# Fitting a helical minibinder to an ASCH domain

A leucine on a surface helix of the target, an ASCH domain-containing protein from Bacillota, marks the spot where two helices of a 74-residue minibinder meet it. All structures and binding effects described here come from computation, not measurement.

Target sequence: MKCLTIMEPYATLIALGNKRIETRSWKTSFRGRIAIHASKNINKASKEDCLIAEYLTILQPDYIQLAKDKKTVYNFDFGKVVAYADLVDCVQMKVLTDEHAVLSNGLKVEGDELLFGNFEPGRYAWILENVEKVEAAGEVVKGRLGLWNLEV

Starting binder: DDDDDEEMEYLLIKLFQAAHSLRKRVRRRGDDNEEELAAIVALLWSLAKILSKMLRRRMSGRHKRRRRRSRDDD

That leucine is target L51. The binder's first helix surrounds it with E9, L12 and I13, the second helix meets its backbone through S52, and a charged tail runs toward target R24 and R123. Each variant is built on, and compared with, the best design so far, called the parent. Substitutions are always in the binder, and target residues are labelled as such.

## 1. E9A + K49R

E9A + K49R, placed in the starting design, is predicted to be unfavorable to binding. In the parent, E9 lies against target L51 and hydrogen-bonds to target T72, while K49 in helix 2 forms a salt bridge with target E54. The variant cannot be placed reliably. Alanine lacks glutamate's reach and hydrogen bonding, a plausible cost, though K49R may contribute.

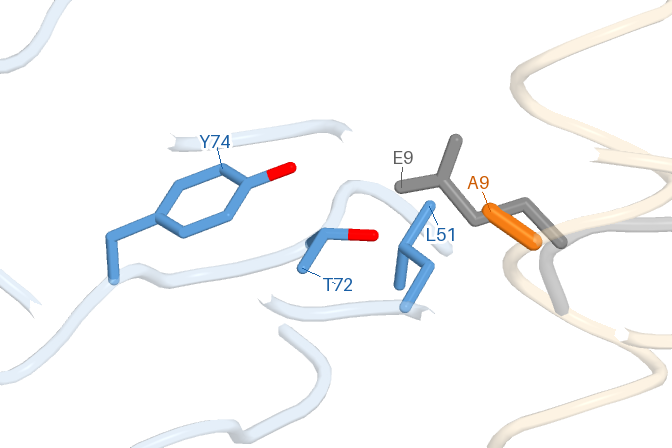
E9A, with the old side chain gray, the new one orange, and target L51, T72 and Y74 blue. These views use one predicted model apiece and draw its polar contacts as dashes; the description keeps to bonds found in a majority of the models.

## 2. F16Y + R71K + D73Q

With F16Y + R71K + D73Q, predicted binding weakens. F16 in helix 1 rests on target A53, L56 and T57, whereas the two tail positions contribute little contact. The new arrangement is uncertain, but tyrosine's hydroxyl may be awkward to bury in this largely nonpolar patch.

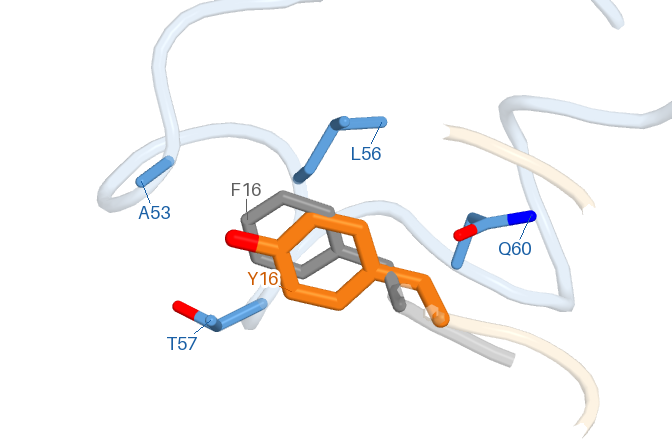
F16Y beside target A53, L56, T57 and Q60.

## 3. E6A + L55F

For E6A + L55F, computed affinity is similar to the parent's. Alanine removes helix 1's salt bridge to target K71, while phenylalanine in helix 2 settles against target L51, which L55 only grazed. The effects may cancel, or both may be small. Neither substitution is kept.

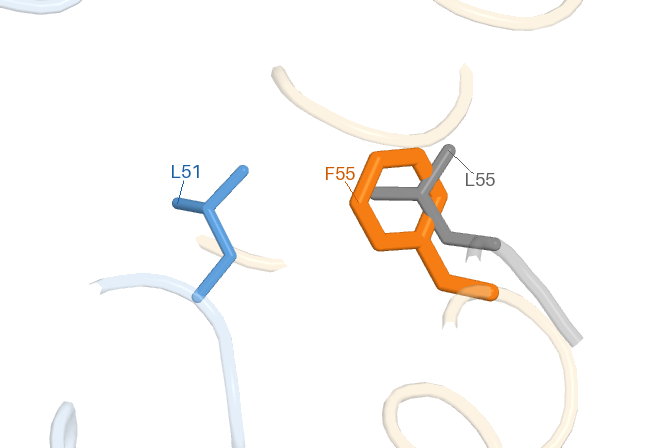
L55F next to target L51.

## 4. Y10Q + I13V + R69N

The modelled outlook for Y10Q + I13V + R69N is negative. In the parent, Y10 covers target L66 and K70, I13 nestles among target L51, I64, L66 and T72, and tail residue R69 pairs with target D49. No dependable complex emerges. Less nonpolar surface and a missing charge could both matter, but their shares cannot be separated.

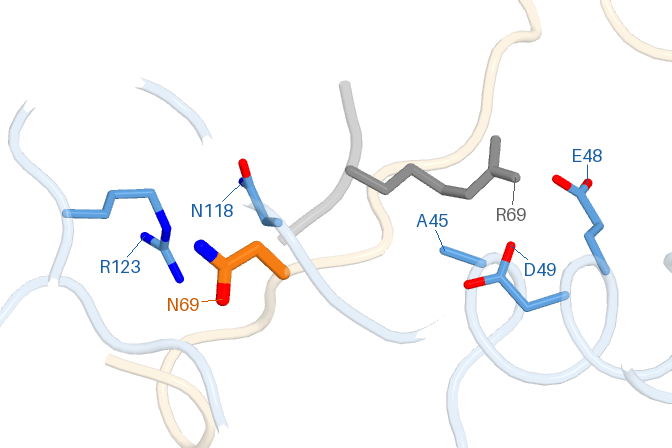
R69N, with the variant laid onto the parent's pose, near target A45, E48 and D49.

## 5. E9V + L55F + D72Y

As far as predicted binding goes, E9V + L55F + D72Y is detrimental, and the binder's placement becomes unclear. L55F was tolerated in variant 3, so suspicion falls on its companions. Valine cannot make E9's hydrogen bond to target T72, and tyrosine cannot replace D72's salt bridges to target R24 and R123.

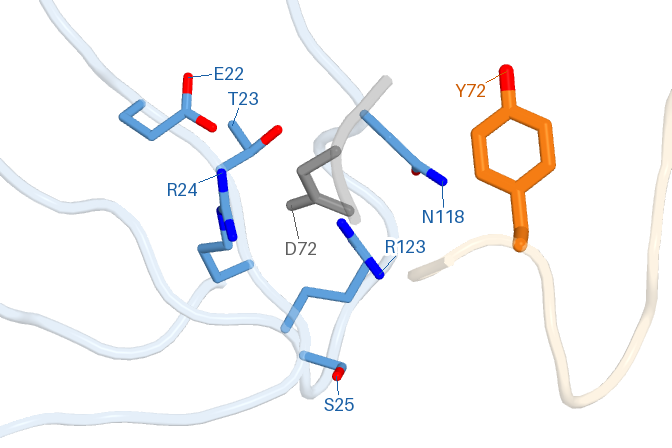
D72Y, overlaid on the parent's pose, near target R24, S25 and R123.

## 6. F16M + R56V + R69L

Carrying F16M + R56V + R69L, the design is expected to bind more strongly, and it becomes the parent. Flexible M16 keeps contact with target L56 and T57. In helix 2, V56 touches target L51 as well as I52, while L69 gives up the salt bridge to target D49.

The binder also shifts, adding a backbone hydrogen bond between I13 and target Q60, contact between M59 and target L51, and a salt bridge from D73 to target R123. A better nonpolar fit may explain the gain, though no single substitution can claim it.

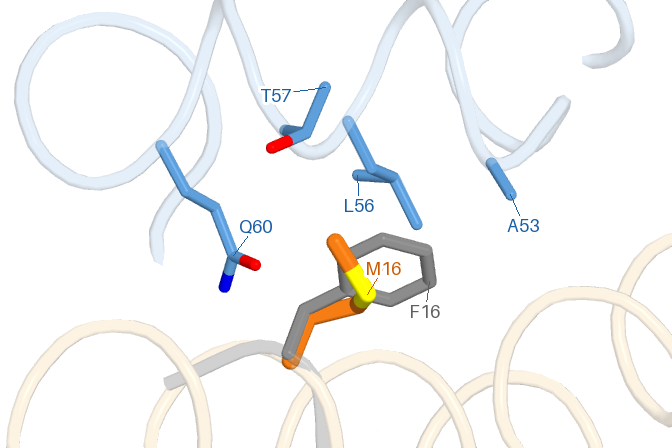
F16M among target A53, L56, T57 and Q60.

## 7. E9R + R23V + D73E

In the new parent, E9R + R23V + D73E appears strongly unfavorable to modelled binding. R9 still touches target L51 but loses the hydrogen bond to target T72, and E6 loses its salt bridge to target K71. Reversing a charge near that lysine may be costly. V23 drops a marginal contact, and E73 retains the pairing with target R123.

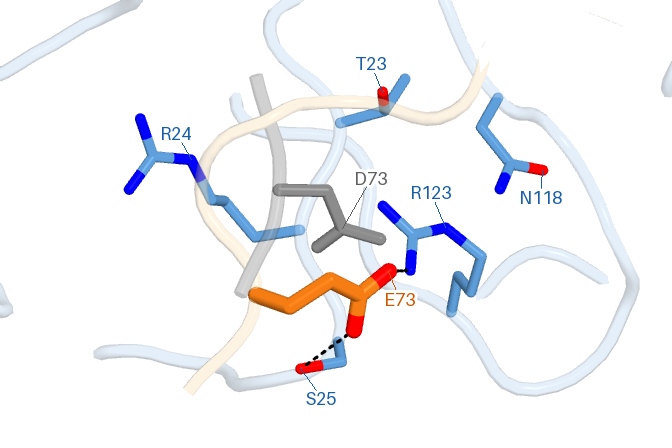
D73E beside target R24, S25 and R123.

## 8. Y10F + R23Q + R67A

With Y10F + R23Q + R67A, computed binding holds steady, and the parent stays. F10 covers target L66 and K70 as tyrosine did, suggesting that the ring matters more than the hydroxyl. Both arginines only skimmed the target, so there was probably little to lose.

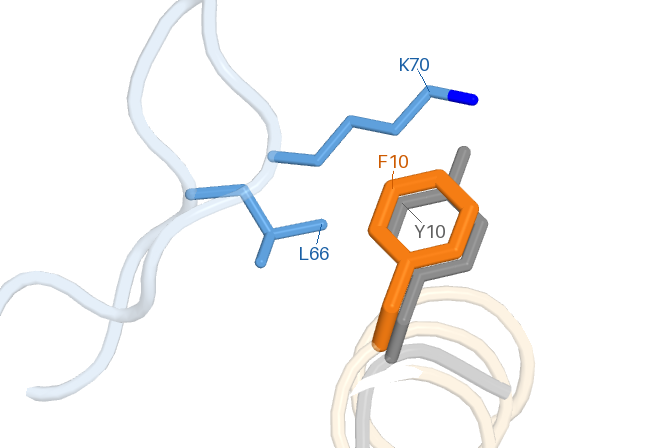
Y10F against target L66 and K70.

## 9. L12E + I13P + S52Q

For L12E + I13P + S52Q, predicted affinity is far lower, with no trustworthy bound structure. Each change has a plausible cost. Glutamate puts charge where L12 met target L51 and L56, and proline tends to break a helix. Glutamine may be too long to reproduce S52's hydrogen bonds to the backbone of target L51 and A53.

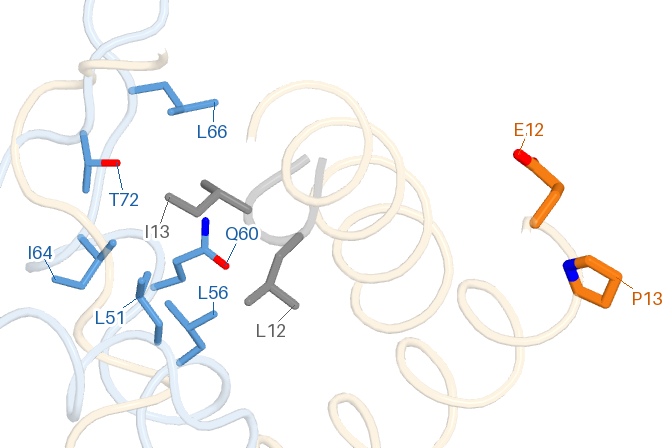
L12E + I13P, overlaid on the parent's pose, with target L51, L56, Q60 and L66.

## 10. L12V + S70Y + D72W

The computed outlook for L12V + S70Y + D72W is strongly negative. The shorter V12 scarcely reaches target L51 and L56, W72 loses the salt bridge to target R24, and Y70 merely brushes target N43. I13 and L55 gain contact with target L51, apparently without making up the difference.

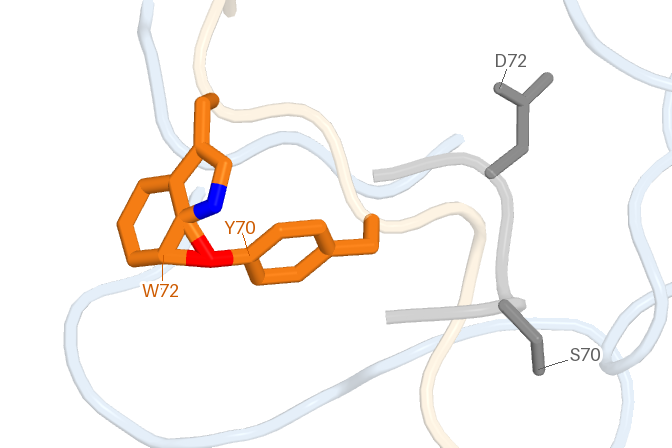
S70Y + D72W, with the parent laid onto the new pose and no target residue close enough to draw.

## 11. I13V + M59L

For predicted binding, I13V + M59L is beneficial, and both substitutions are carried forward. V13 keeps target L66 and the backbone hydrogen bond to target Q60 but leaves target T72. L59 keeps target E48 but leaves target L51.

The binder shifts, letting H20 in helix 1 lean on target Q60 and hydrogen-bond to the backbone of target L56 and T57. The benefit may lie in this reseating. I13V also appeared in variant 4, so a losing combination need not condemn each member.

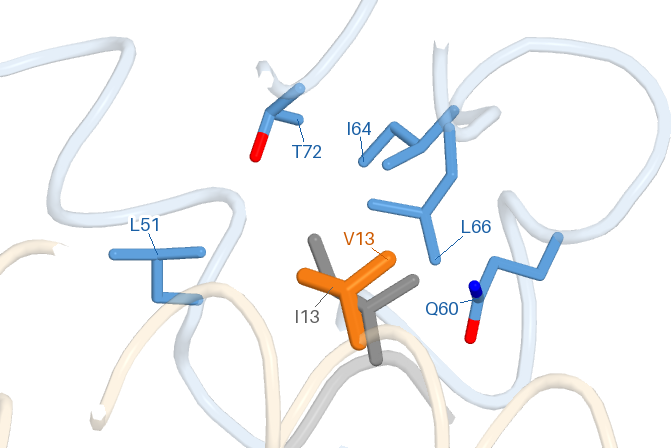
I13V among target L51, Q60, I64, L66 and T72.

## 12. L59V + R67I + D73Y

Carrying L59V + R67I + D73Y, the design is expected to bind much more weakly. V59 still meets target E48, but V56 loses target L51. In the tail, Y73 finds target M7 and D72 meets target R24, while I67 has no stable partner and R68 leaves target Y10. Valine, less comfortable in helices than leucine, may disturb helix 2, although the tail could equally be responsible.

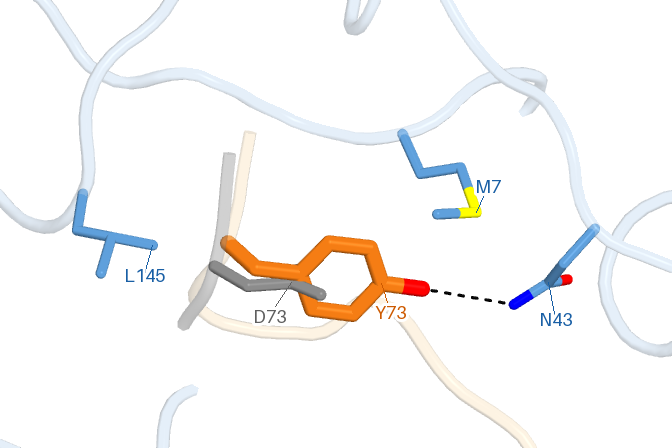
D73Y near target M7, N43 and L145.

## 13. H20F + R68A + D74K

H20F + R68A + D74K seems, in the prediction, highly unfavorable to binding. The binder moves, and F20 rests on target P61 in place of histidine's hydrogen bonds to target L56 and T57. A68 loses arginine's contacts with target Y10 and G117, while position 74 stays peripheral. Either the bulkier ring or the shortened tail side chain could explain the drop.

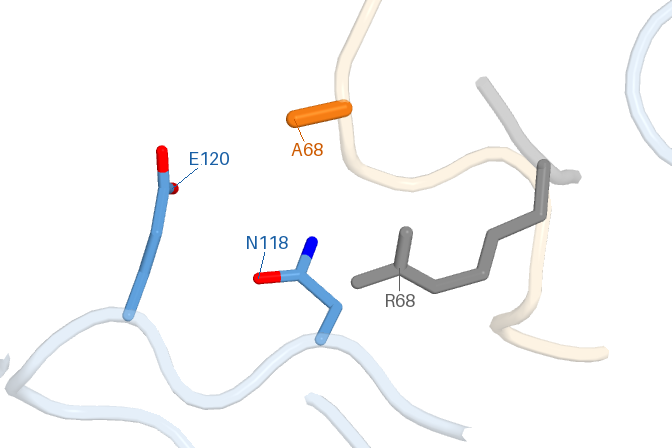
R68A, with the parent laid onto the new pose, near target N118 and E120.

## 14. E9R + L12P + D72W

With E9R + L12P + D72W, modelled binding weakens sharply, and the binder finds no definite position. Proline probably distorts helix 1 just where L12 covers target L51 and L56. E9R repeats the charge reversal of variant 7, and D72W replaces a residue that now hydrogen-bonds to target W26.

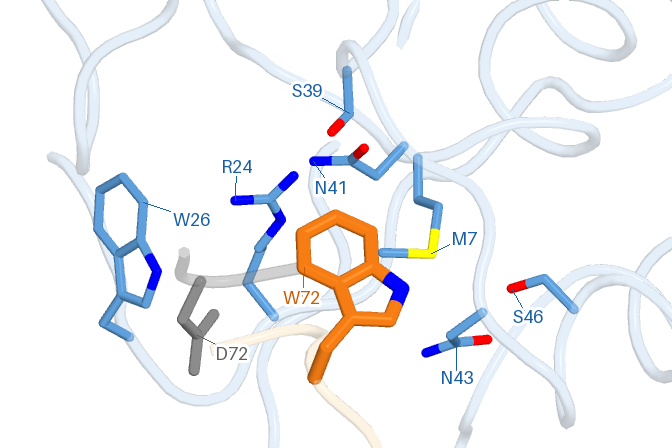
D72W, overlaid on the parent's pose, near target M7, R24 and W26.

## 15. E9F + S60H + R67I

For E9F + S60H + R67I, expected affinity is much lower, and the bound geometry is unresolved. S60 and R67 make only glancing contacts in the parent, which points tentatively to position 9. Phenylalanine offers nonpolar surface to target L51, but its ring cannot supply the hydrogen bond to target T72.

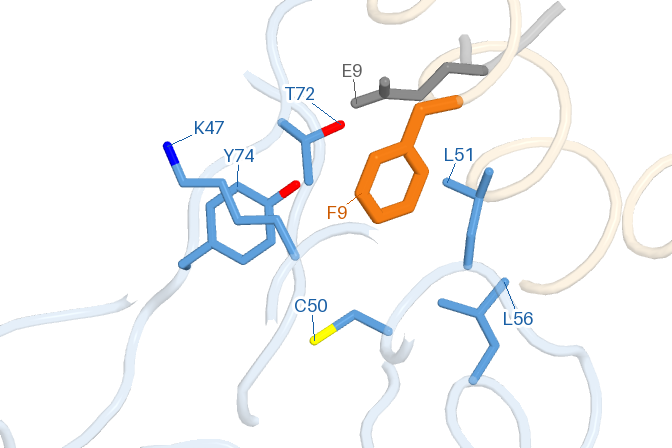
E9F among target L51, L56, T72 and Y74.

## 16. V13N + R66Y + D72W

The predicted outlook for V13N + R66Y + D72W is strongly negative. No reliable structure shows the new contacts, but polar asparagine seems a poor partner for target L66, which V13 covers. Tryptophan again replaces the aspartate that bonds to target W26, while R66 had little contact to lose.

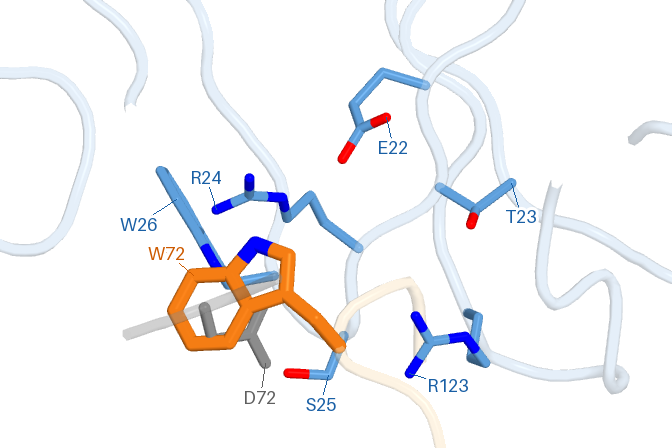
D72W, overlaid on the parent's pose, beside target R24, W26 and R123.

## 17. H20L + E34D + W45F

As far as computed binding goes, H20L + E34D + W45F is beneficial, and this variant becomes the parent. L20 gives up histidine's hydrogen bonds but stays against target T57. In helix 2, position 34 still has no steady partner, and F45 grazes target T57 as tryptophan did. R68 loses target Y10. Leucine may be easier to bury than histidine, but the contacts do not explain the gain.

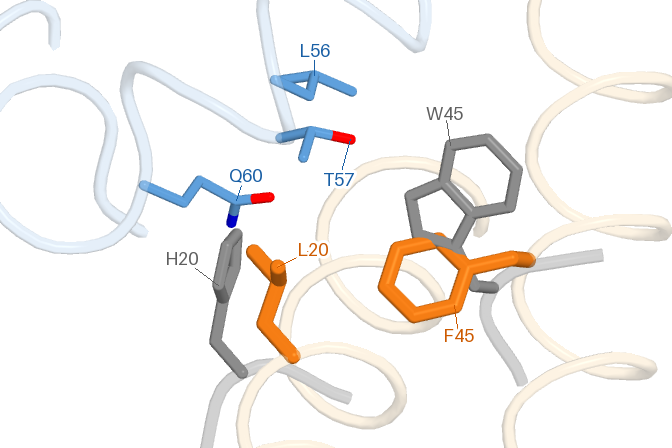
H20L + W45F near target L56, T57 and Q60.

## 18. R23Y + R68Q + L69V

Carrying R23Y + R68Q + L69V, the design is predicted to bind far more weakly and cannot be positioned with confidence. In the parent, L69 rests on target A45, which valine may struggle to reach. Both arginines hardly touch the target, so the contacts leave the size of the loss unexplained.

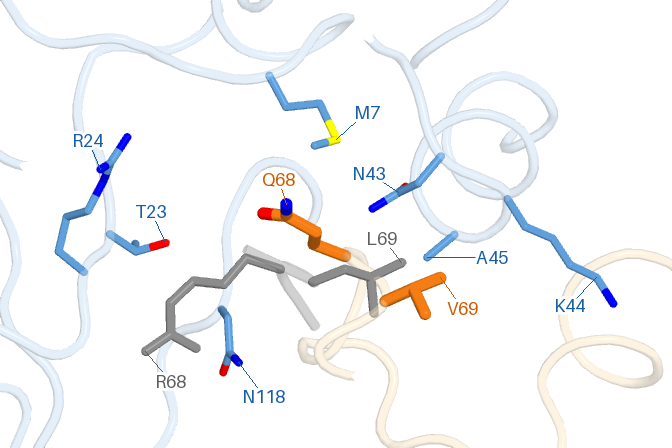
R68Q + L69V, overlaid on the parent's pose, near target N43, A45 and N118.

## 19. S60A + S70R

S60A + S70R appears inconsequential for predicted binding and is not kept. A60 loses a faint contact with target E48, H63 gains a hydrogen bond to that same residue, and R70 just brushes target N118. These look like minor exchanges at the rim of the interface.

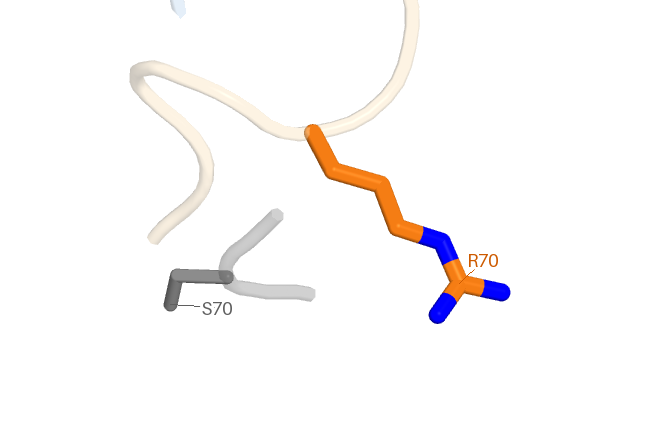
S70R, with the parent laid onto the new pose and no target residue near enough to show.

## The resulting design

The best design is variant 17, which accumulates I13V + F16M + H20L + E34D + W45F + R56V + M59L + R69L. It is predicted to bind far better than the starting design, with a confidently modelled interface.

Final binder: DDDDDEEMEYLLVKLMQAALSLRKRVRRRGDDNDEELAAIVALLFSLAKILSKMLVRRLSGRHKRRRRLSRDDD

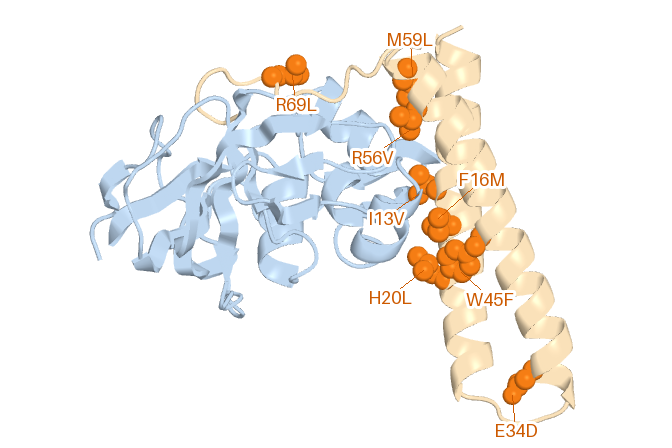
The final complex, with the target pale blue, the binder pale orange, and side chains that differ from the start as orange spheres.

## What this target wants

The predictions favor moderately sized nonpolar side chains over the target surface around L51, L56 and L66. On binder helix 1, these are L12, V13, M16 and L20, flanked by K14 and an aromatic ring at position 10. On helix 2, V56 covers target L51 and I52, and L59 meets target E48. In the tail, L69 rests on target A45.

The favored designs also retain polar anchors: E9 to target T72, K49 to target E54, and the small S52 to the target backbone. The salt bridge from E6 to target K71 looks more negotiable.

The predictions argue against replacing E9, shortening L12, or putting polar residues or proline at positions 12 and 13. Variants with aromatic residues at binder positions 20, 72 or 73, or without R68, also fare poorly, although the tail's contacts wander from model to model. Because every variant changes several residues, these preferences remain inferences from combinations.